The target is a putative L-shaped tail fiber protein from Prokaryotic dsDNA virus sp.

Target sequence: MSAGYYHFIIEQGATFRHTLTLKDSAGSLVNLTGYTGAEMDLRKNQDDSSEVLTLTTGNSRITLGGSAGTVILEISATDTASLTVGDGVYDLELTDANSKIYRIMEGTYSVRGNTSR

Starting minibinder: MPDEDPDDPFRNTPIEIQFDGPFTIMRIRRIRRREEDGYEVDFYAIYLKGKDGRFYRLGYARTEEEAREIVRRFKERLRR

Computed backbone of the complex, before any changes:
Amino acid sequence: MSAGYYHFIIEQGATFRHTLTLKDSAGSLVNLTGYTGAEMDLRKNQDDSSEVLTLTTGNSRITLGGSAGTVILEISATDTASLTVGDGVYDLELTDANSKIYRIMEGTYSVRGNTSR
Amino acid sequence: MPDEDPDDPFRNTPIEIQFDGPFTIMRIRRIRRREEDGYEVDFYAIYLKGKDGRFYRLGYARTEEEAREIVRRFKERLRR
Repeated sequence: MSAGYYHFIIEQGATFRHTLTLKDSAGSLVNLTGYTGAEMDLRKNQDDSSEVLTLTTGNSRITLGGSAGTVILEISATDTASLTVGDGVYDLELTDANSKIYRIMEGTYSVRGNTSR
Repeated sequence: MPDEDPDDPFRNTPIEIQFDGPFTIMRIRRIRRREEDGYEVDFYAIYLKGKDGRFYRLGYARTEEEAREIVRRFKERLRR
């Protein structure tokens, strides 16, 4: 399973939410039933060992859609309000029923400040 | 509250990721807020994962047919 790049914009104090739909080479939805989890780590720099924020299925920031082939990413408004304005990098990984890990997307993100203060 | 917030221009931006071996076709639909100048723009970004683990953007396309043609051309180049 290969991945690509996407740039996310996170606005402080607003809910961050994106839906990814995964398809195979024939154009059919990838069945995610049985996948055990997903993780998206936000970091200030690619080589940092410390995450700025982690999205997982375990902390309800990632929802897998089973046979719908969807991956929903969400950060609450409370949590986005606590993020520092600036840029960073991320990767997004899924874990299948056999504990195999697939990086399905990576890229950069920007946290934009709340200008209505 | 419902998961839908029409005032969030980046909420639910649909991203469709189609895998084809080492190639990836990402369809991105940009949706602007309706009350100002709402429009949708579809484009495709095509990637190849190199043996070094890096992703190389092969091009952009405005249609799925064009996106698949980019993949086809690079498959031909790699087969020499």

Every structure and binding outcome here comes from computation rather than experiment.

## Round 1: G21H and F55L

Problem: The binder's loop residue Gly21 grazes target Ser2, and Phe55 on strand 4 rests against target Ala3, Tyr5 and Glu106. Is G21H with F55L a predicted gain, loss or neutral change for binding?

Solution: A large predicted loss, so the starting design remains the parent. The variant cannot be placed reliably on the target, which leaves the cause unclear.

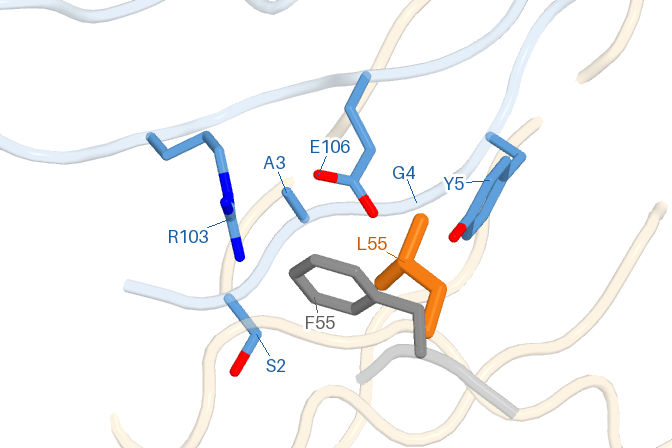
F55L laid onto the parent's pose near target Ala3, Tyr5 and Glu106, with the old side chain gray, the new one orange and target residues blue. The close-ups each come from a single predicted structure, whose polar contacts are dashed; the text follows the consensus of the predictions, so the two can differ.

## Round 2: F19I

Problem: Phe19, on binder strand 1, nestles among target Met1, Ser2, Leu22 and Ile104. Is F19I expected to improve, impair or maintain binding?

Solution: It likely impairs binding and is dropped. Ile19 keeps the backbone hydrogen bonds to target Lys23 and Ser25 but loses the packing, probably because it lacks the ring's reach.

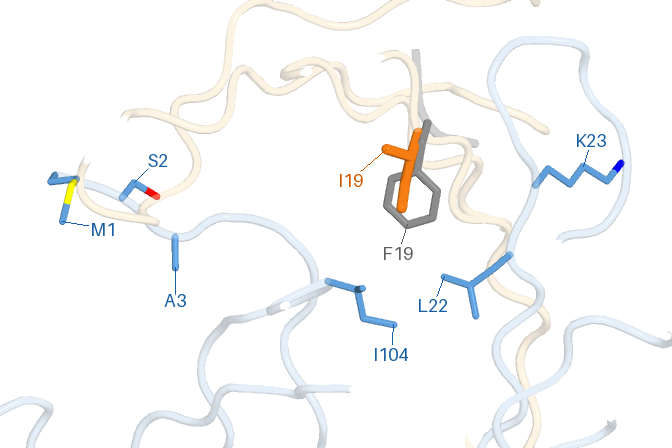
F19I beside target Met1, Leu22 and Ile104.

## Round 3: Q18I and F55H

Problem: Gln18, on binder strand 1, lies against target Lys23 and hydrogen-bonds to the target backbone at Asp24 and Ser25. Binder Phe55 touches target Ala3, Tyr5 and Glu106. Does Q18I with F55H lose predicted affinity?

Solution: No, it gains predicted affinity and becomes the parent. Ile18 gives up those hydrogen bonds but stays against target Lys23, while His55 contacts target Tyr5 and hydrogen-bonds to Glu106. Isoleucine favors strands and histidine adds a polar contact, so either could help.

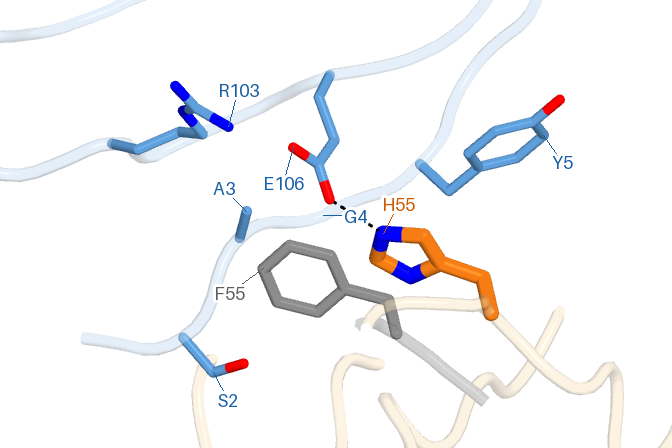
F55H beside target Ala3, Tyr5 and Glu106.

## Round 4: H55F

Problem: Binder His55 touches target Tyr5 and hydrogen-bonds to target Glu106. Is the reversion H55F predicted to bind more strongly?

Solution: No, it appears comparable, and His55 stays. Phe55 covers target Ala3, Gly4, Tyr5 and Glu106 without the hydrogen bond. Since either ring serves, Q18I probably supplies the previous gain.

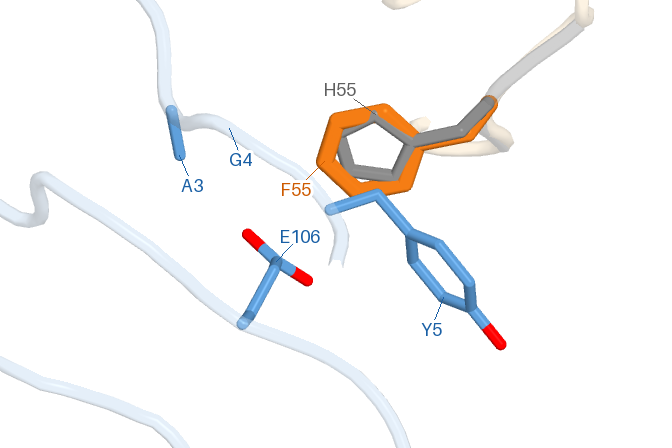
H55F beside target Ala3, Gly4, Tyr5 and Glu106.

## Round 5: E35D and F74W

Problem: Neither Glu35, in a binder loop, nor Phe74, in its helix, has lasting target contact. Is E35D with F74W a predicted gain, loss or neutral change?

Solution: Neutral in the prediction, and neither edit is kept. The new residues also make no lasting contact, which probably explains the indifference.

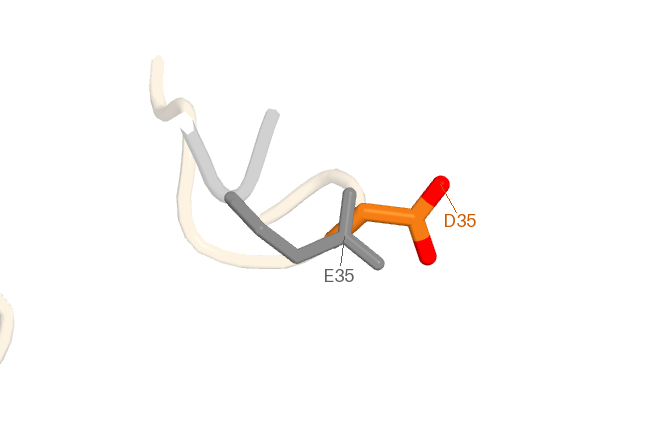
E35D, with no target residue near enough to draw.

## Round 6: K49G

Problem: Lys49, on binder strand 3, forms a salt bridge with target Glu106. Is K49G expected to improve, impair or maintain binding?

Solution: It likely impairs binding, so Lys49 stays. Gly49 only brushes target Ser2. The lost charge pair is a plausible cause, and glycine may also loosen the strand.

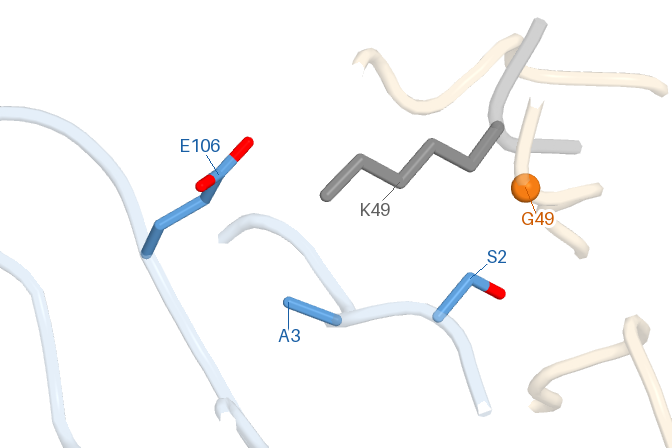
K49G beside target Ser2, Ala3 and Glu106.

## Round 7: Y47K and K49A

Problem: On binder strand 3, Tyr47 leans on target Tyr5 and Lys49 pairs with target Glu106. Does Y47K with K49A lose predicted affinity?

Solution: Yes, predicted affinity falls sharply, and the parent stands. Lys47 still reaches target Tyr5, but Ala49 cannot form the salt bridge, and binder His55 no longer packs against target Tyr5 and Glu106. The whole patch seems weakened, though the edits' shares cannot be separated.

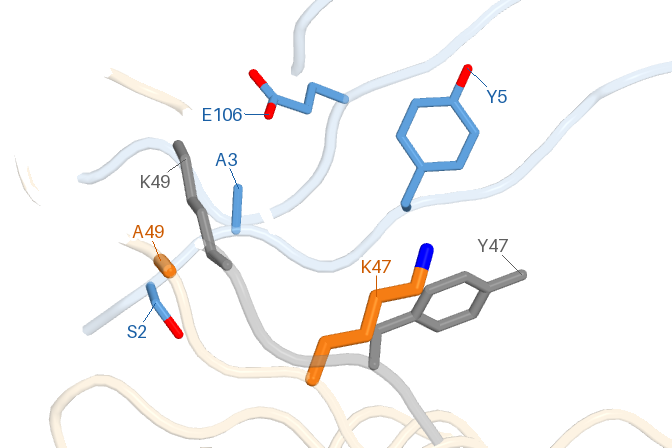
Y47K and K49A near target Ser2, Tyr5 and Glu106.

## Round 8: F19L

Problem: Binder Phe19 sits against target Met1, Ser2, Leu22 and Ile104. Is F19L predicted to bind more strongly?

Solution: No, it is predicted to bind far more weakly and is discarded. Like isoleucine, leucine preserves the backbone bonds and loses the packing. The salt bridge from binder Lys49 to target Glu106 also disappears. Hydrophobicity alone seems insufficient where a broad, flat ring fits.

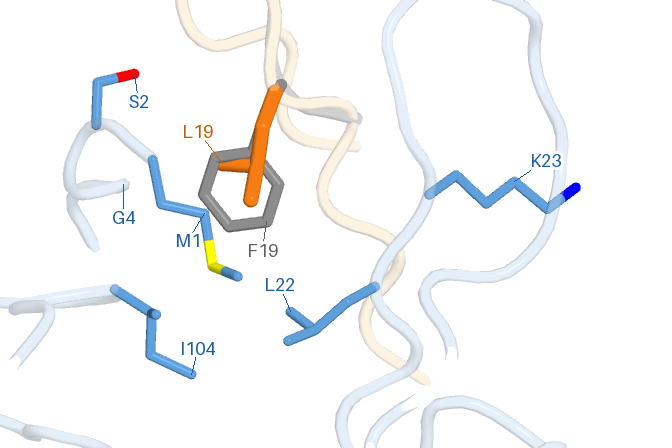
F19L beside target Met1, Leu22 and Ile104.

## Round 9: D5N and N12D

Problem: The binder's loop residue Asp5 has no consistent target contact, while Asn12 on strand 1 touches target Arg17 and hydrogen-bonds to its backbone. Is D5N with N12D a predicted gain, loss or neutral change?

Solution: Predicted neutral, and the parent is unchanged. Asn5 remains uninvolved, and Asp12 keeps the bond to the target's Arg17 backbone, apparently doing much the same job as asparagine.

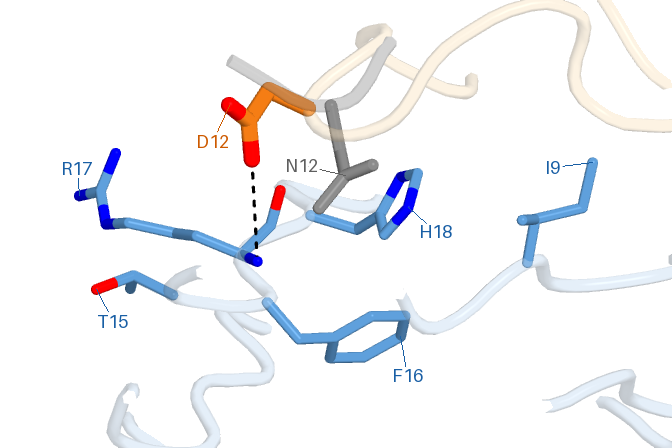
N12D near target Phe16, Arg17 and His18.

## Round 10: G21F and K49Q

Problem: Binder Gly21 skims target Ser2, and binder Lys49 pairs with target Glu106. Is G21F with K49Q expected to improve, impair or maintain binding?

Solution: It likely impairs binding, and both edits are dropped. Neither new residue holds a target contact. Losing the salt bridge fits the K49G result, although a bulky ring in the loop may contribute.

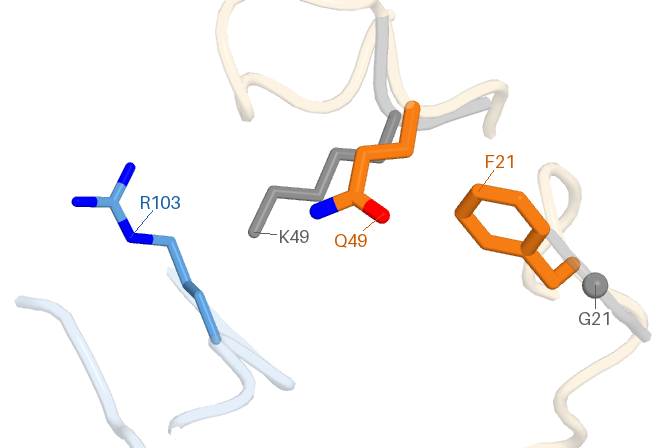
K49Q and G21F with target Arg103, the old binder laid onto the new pose.

## Round 11: M1V and F10Y

Problem: In the parent, neither the terminal Met1 nor Phe10 on strand 1 touches the target consistently. Does M1V with F10Y lose predicted affinity?

Solution: No, it gains predicted affinity and becomes the parent. Tyr10 settles against target Ile9 and Glu11, while Val1 finds no partner. A ring with a polar tip may suit that mixed surface, but neither edit is tested alone.

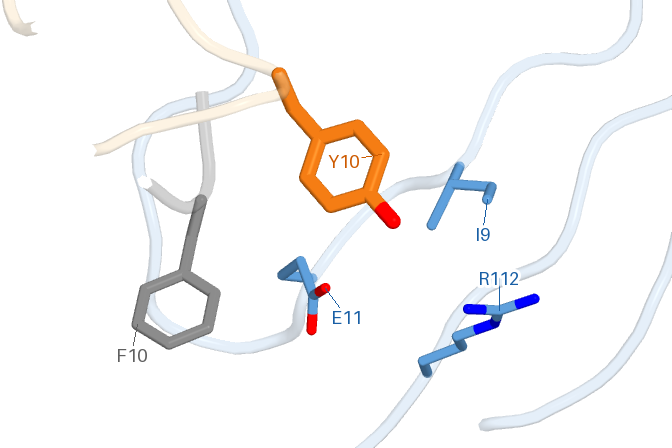
F10Y near target Ile9, Glu11 and Arg112, the old binder laid onto the new pose.

## Round 12: N12D

Problem: In this parent, Asn12 on strand 1 has no lasting target contact. Is N12D alone predicted to bind more strongly?

Solution: Yes, it is predicted to bind far more strongly and becomes the parent. The backbone of Asp12 hydrogen-bonds to target Tyr6, and that of binder Gly21 to target Ser2. These distant changes suggest that the strand seats differently. The same edit is part of a neutral pair in round 9, so its benefit may depend on the newer parent or on omitting D5N.

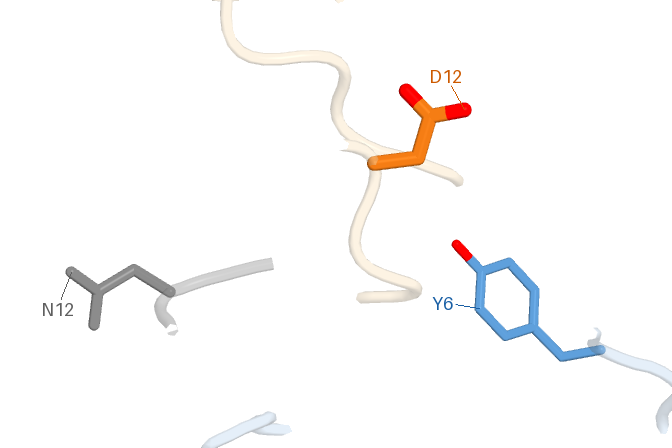
N12D beside target Tyr6, the old binder laid onto the new pose.

## Round 13: E16K and P22F

Problem: Glu16, on binder strand 1, touches target Thr21 and forms a salt bridge with target Lys23. The binder's loop residue Pro22 grazes target Ser2. Is E16K with P22F a predicted gain, loss or neutral change?

Solution: A large predicted loss, so the parent stands. Lys16 faces the like charge of target Lys23, the binder shifts, and its Asp12 loses the bond to target Tyr6. Phe22 still only grazes target Ser2. Repulsion is a plausible cause, though replacing proline may also matter.

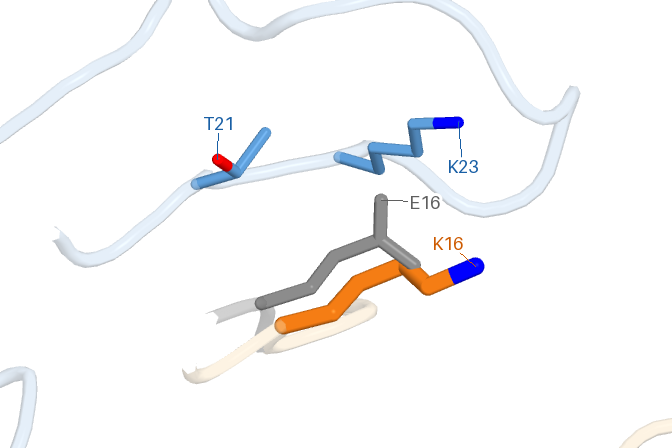
E16K beside target Thr21 and Lys23.

## Round 14: T13M and T24S

Problem: Thr13, on binder strand 1, hydrogen-bonds to target His18, and Thr24 on strand 2 rests on target Gly4. Is T13M with T24S expected to improve, impair or maintain binding?

Solution: It likely impairs binding severely and is discarded. Met13 makes only glancing contacts, Ser24 leaves target Gly4, and binder Pro14 loses its packing against target Tyr6 and Phe8. Threonine's hydroxyl may matter at position 13, its methyl at 24, or both.

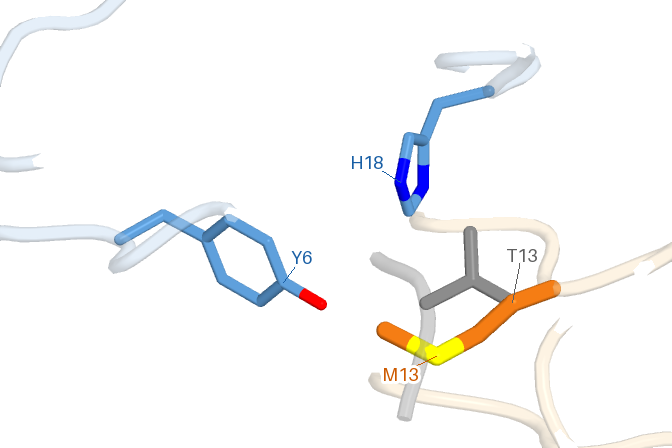
T13M beside target Tyr6 and His18.

## Round 15: D20Q and K49R

Problem: Asp20, ending binder strand 1, touches target Ser25, while binder Lys49 touches target Ser2 and pairs with Glu106. Does D20Q with K49R lose predicted affinity?

Solution: Yes, much predicted affinity is lost, and neither edit is kept. Gln20 adds a hydrogen bond to the target's Ser25 backbone. Arg49 keeps the salt bridge but approaches target Arg103, and binder Asp12 and Pro14 lose their contacts with target Tyr6. Repulsion between the arginines or a reseated strand 1 could be responsible.

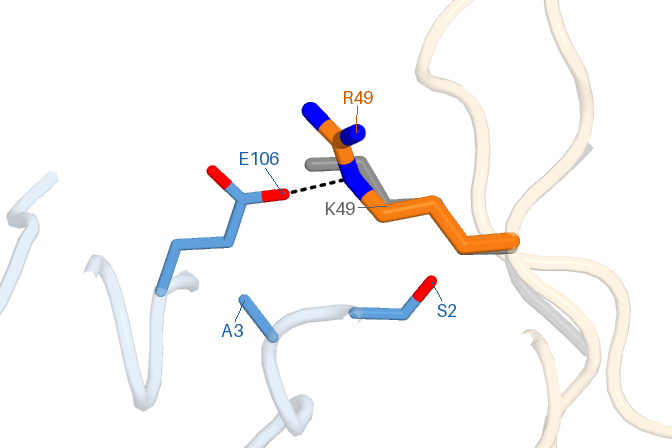
K49R beside target Ser2, Ala3 and Glu106.

## Round 16: D8I

Problem: Asp8 lies in a binder loop without regular target contact. Is D8I predicted to bind more strongly?

Solution: No, it appears comparable, and Asp8 stays. Ile8 finds no partner either. Binder Gly21 loses a hydrogen bond to target Ser2, apparently at little cost.

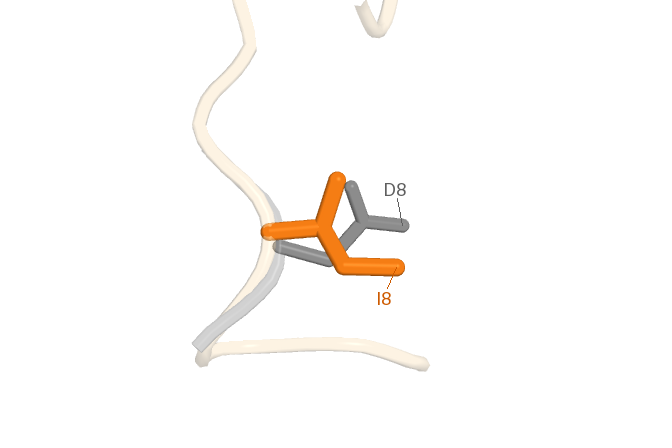
D8I, with no target residue near enough to draw.

## Round 17: I28Y

Problem: Ile28, on binder strand 2, lies against target Tyr6. Is I28Y a predicted gain, loss or neutral change?

Solution: A predicted loss, so Ile28 stays. Tyr28 still meets target Tyr6, and binder Glu64 gains a salt bridge to target Lys23. However, binder Thr13, Pro14 and Tyr47 lose contacts with target His18, Phe8 and Tyr5, respectively. The larger side chain may unsettle its surroundings.

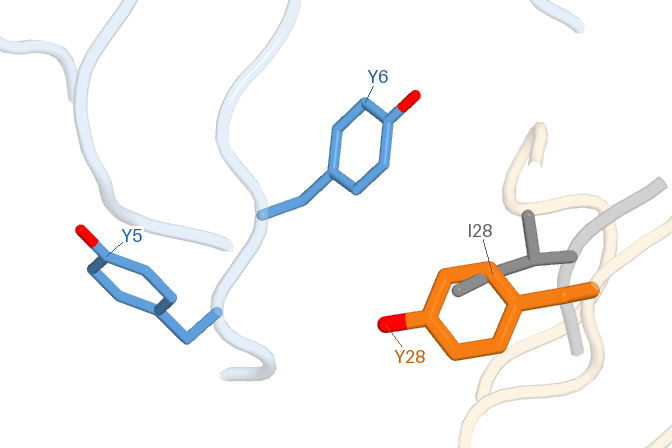
I28Y beside target Tyr5 and Tyr6.

## What the predictions favor

The best design is the parent from round 12, carrying M1V, F10Y, N12D, Q18I and F55H. It is predicted to bind far better than the start, with a confidently modelled interface.

Final sequence: VPDEDPDDPYRDTPIEIIFDGPFTIMRIRRIRRREEDGYEVDFYAIYLKGKDGRHYRLGYARTEEEAREIVRRFKERLRR

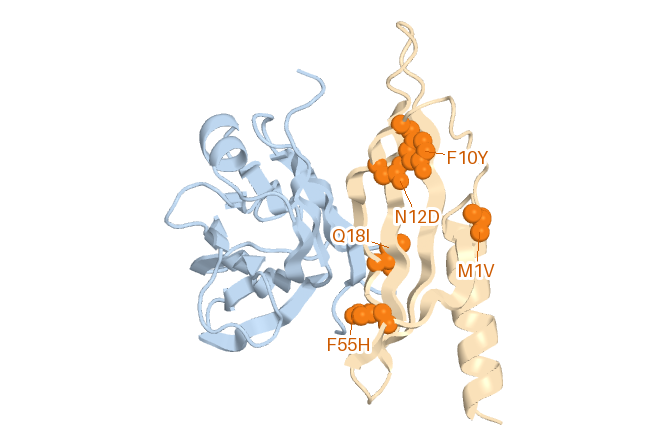
The final complex, with the target pale blue, the binder pale orange and side chains that differ from the start as orange spheres.

The predictions favor a binder strand whose backbone pairs with target Thr21, Lys23 and Ser25. Along it, they favor phenylalanine at 19 against target Met1, Leu22 and Ile104, a branched hydrophobic residue at 18 and, in the final context, aspartate at 12. Binder Pro14 and Ile17 add nonpolar packing. Paired edits suggest keeping an acid at 16 opposite target Lys23 and a small hydrogen-bonding residue at 13 beside target His18.

On the other binder strands, the models favor lysine at 49 for target Glu106 and a compact hydrophobic residue at 28 for target Tyr6. Binder Tyr47 and either histidine or phenylalanine at 55 cover target Tyr5.

The predictions argue against aliphatic replacements for binder Phe19, removing the Lys49 side chain, and tyrosine at 28. Less certainly, they disfavor positive charge close to target Lys23 or Arg103. The edits tried at binder positions 8, 35 and 74, which lack lasting target contacts, offer no predicted benefit.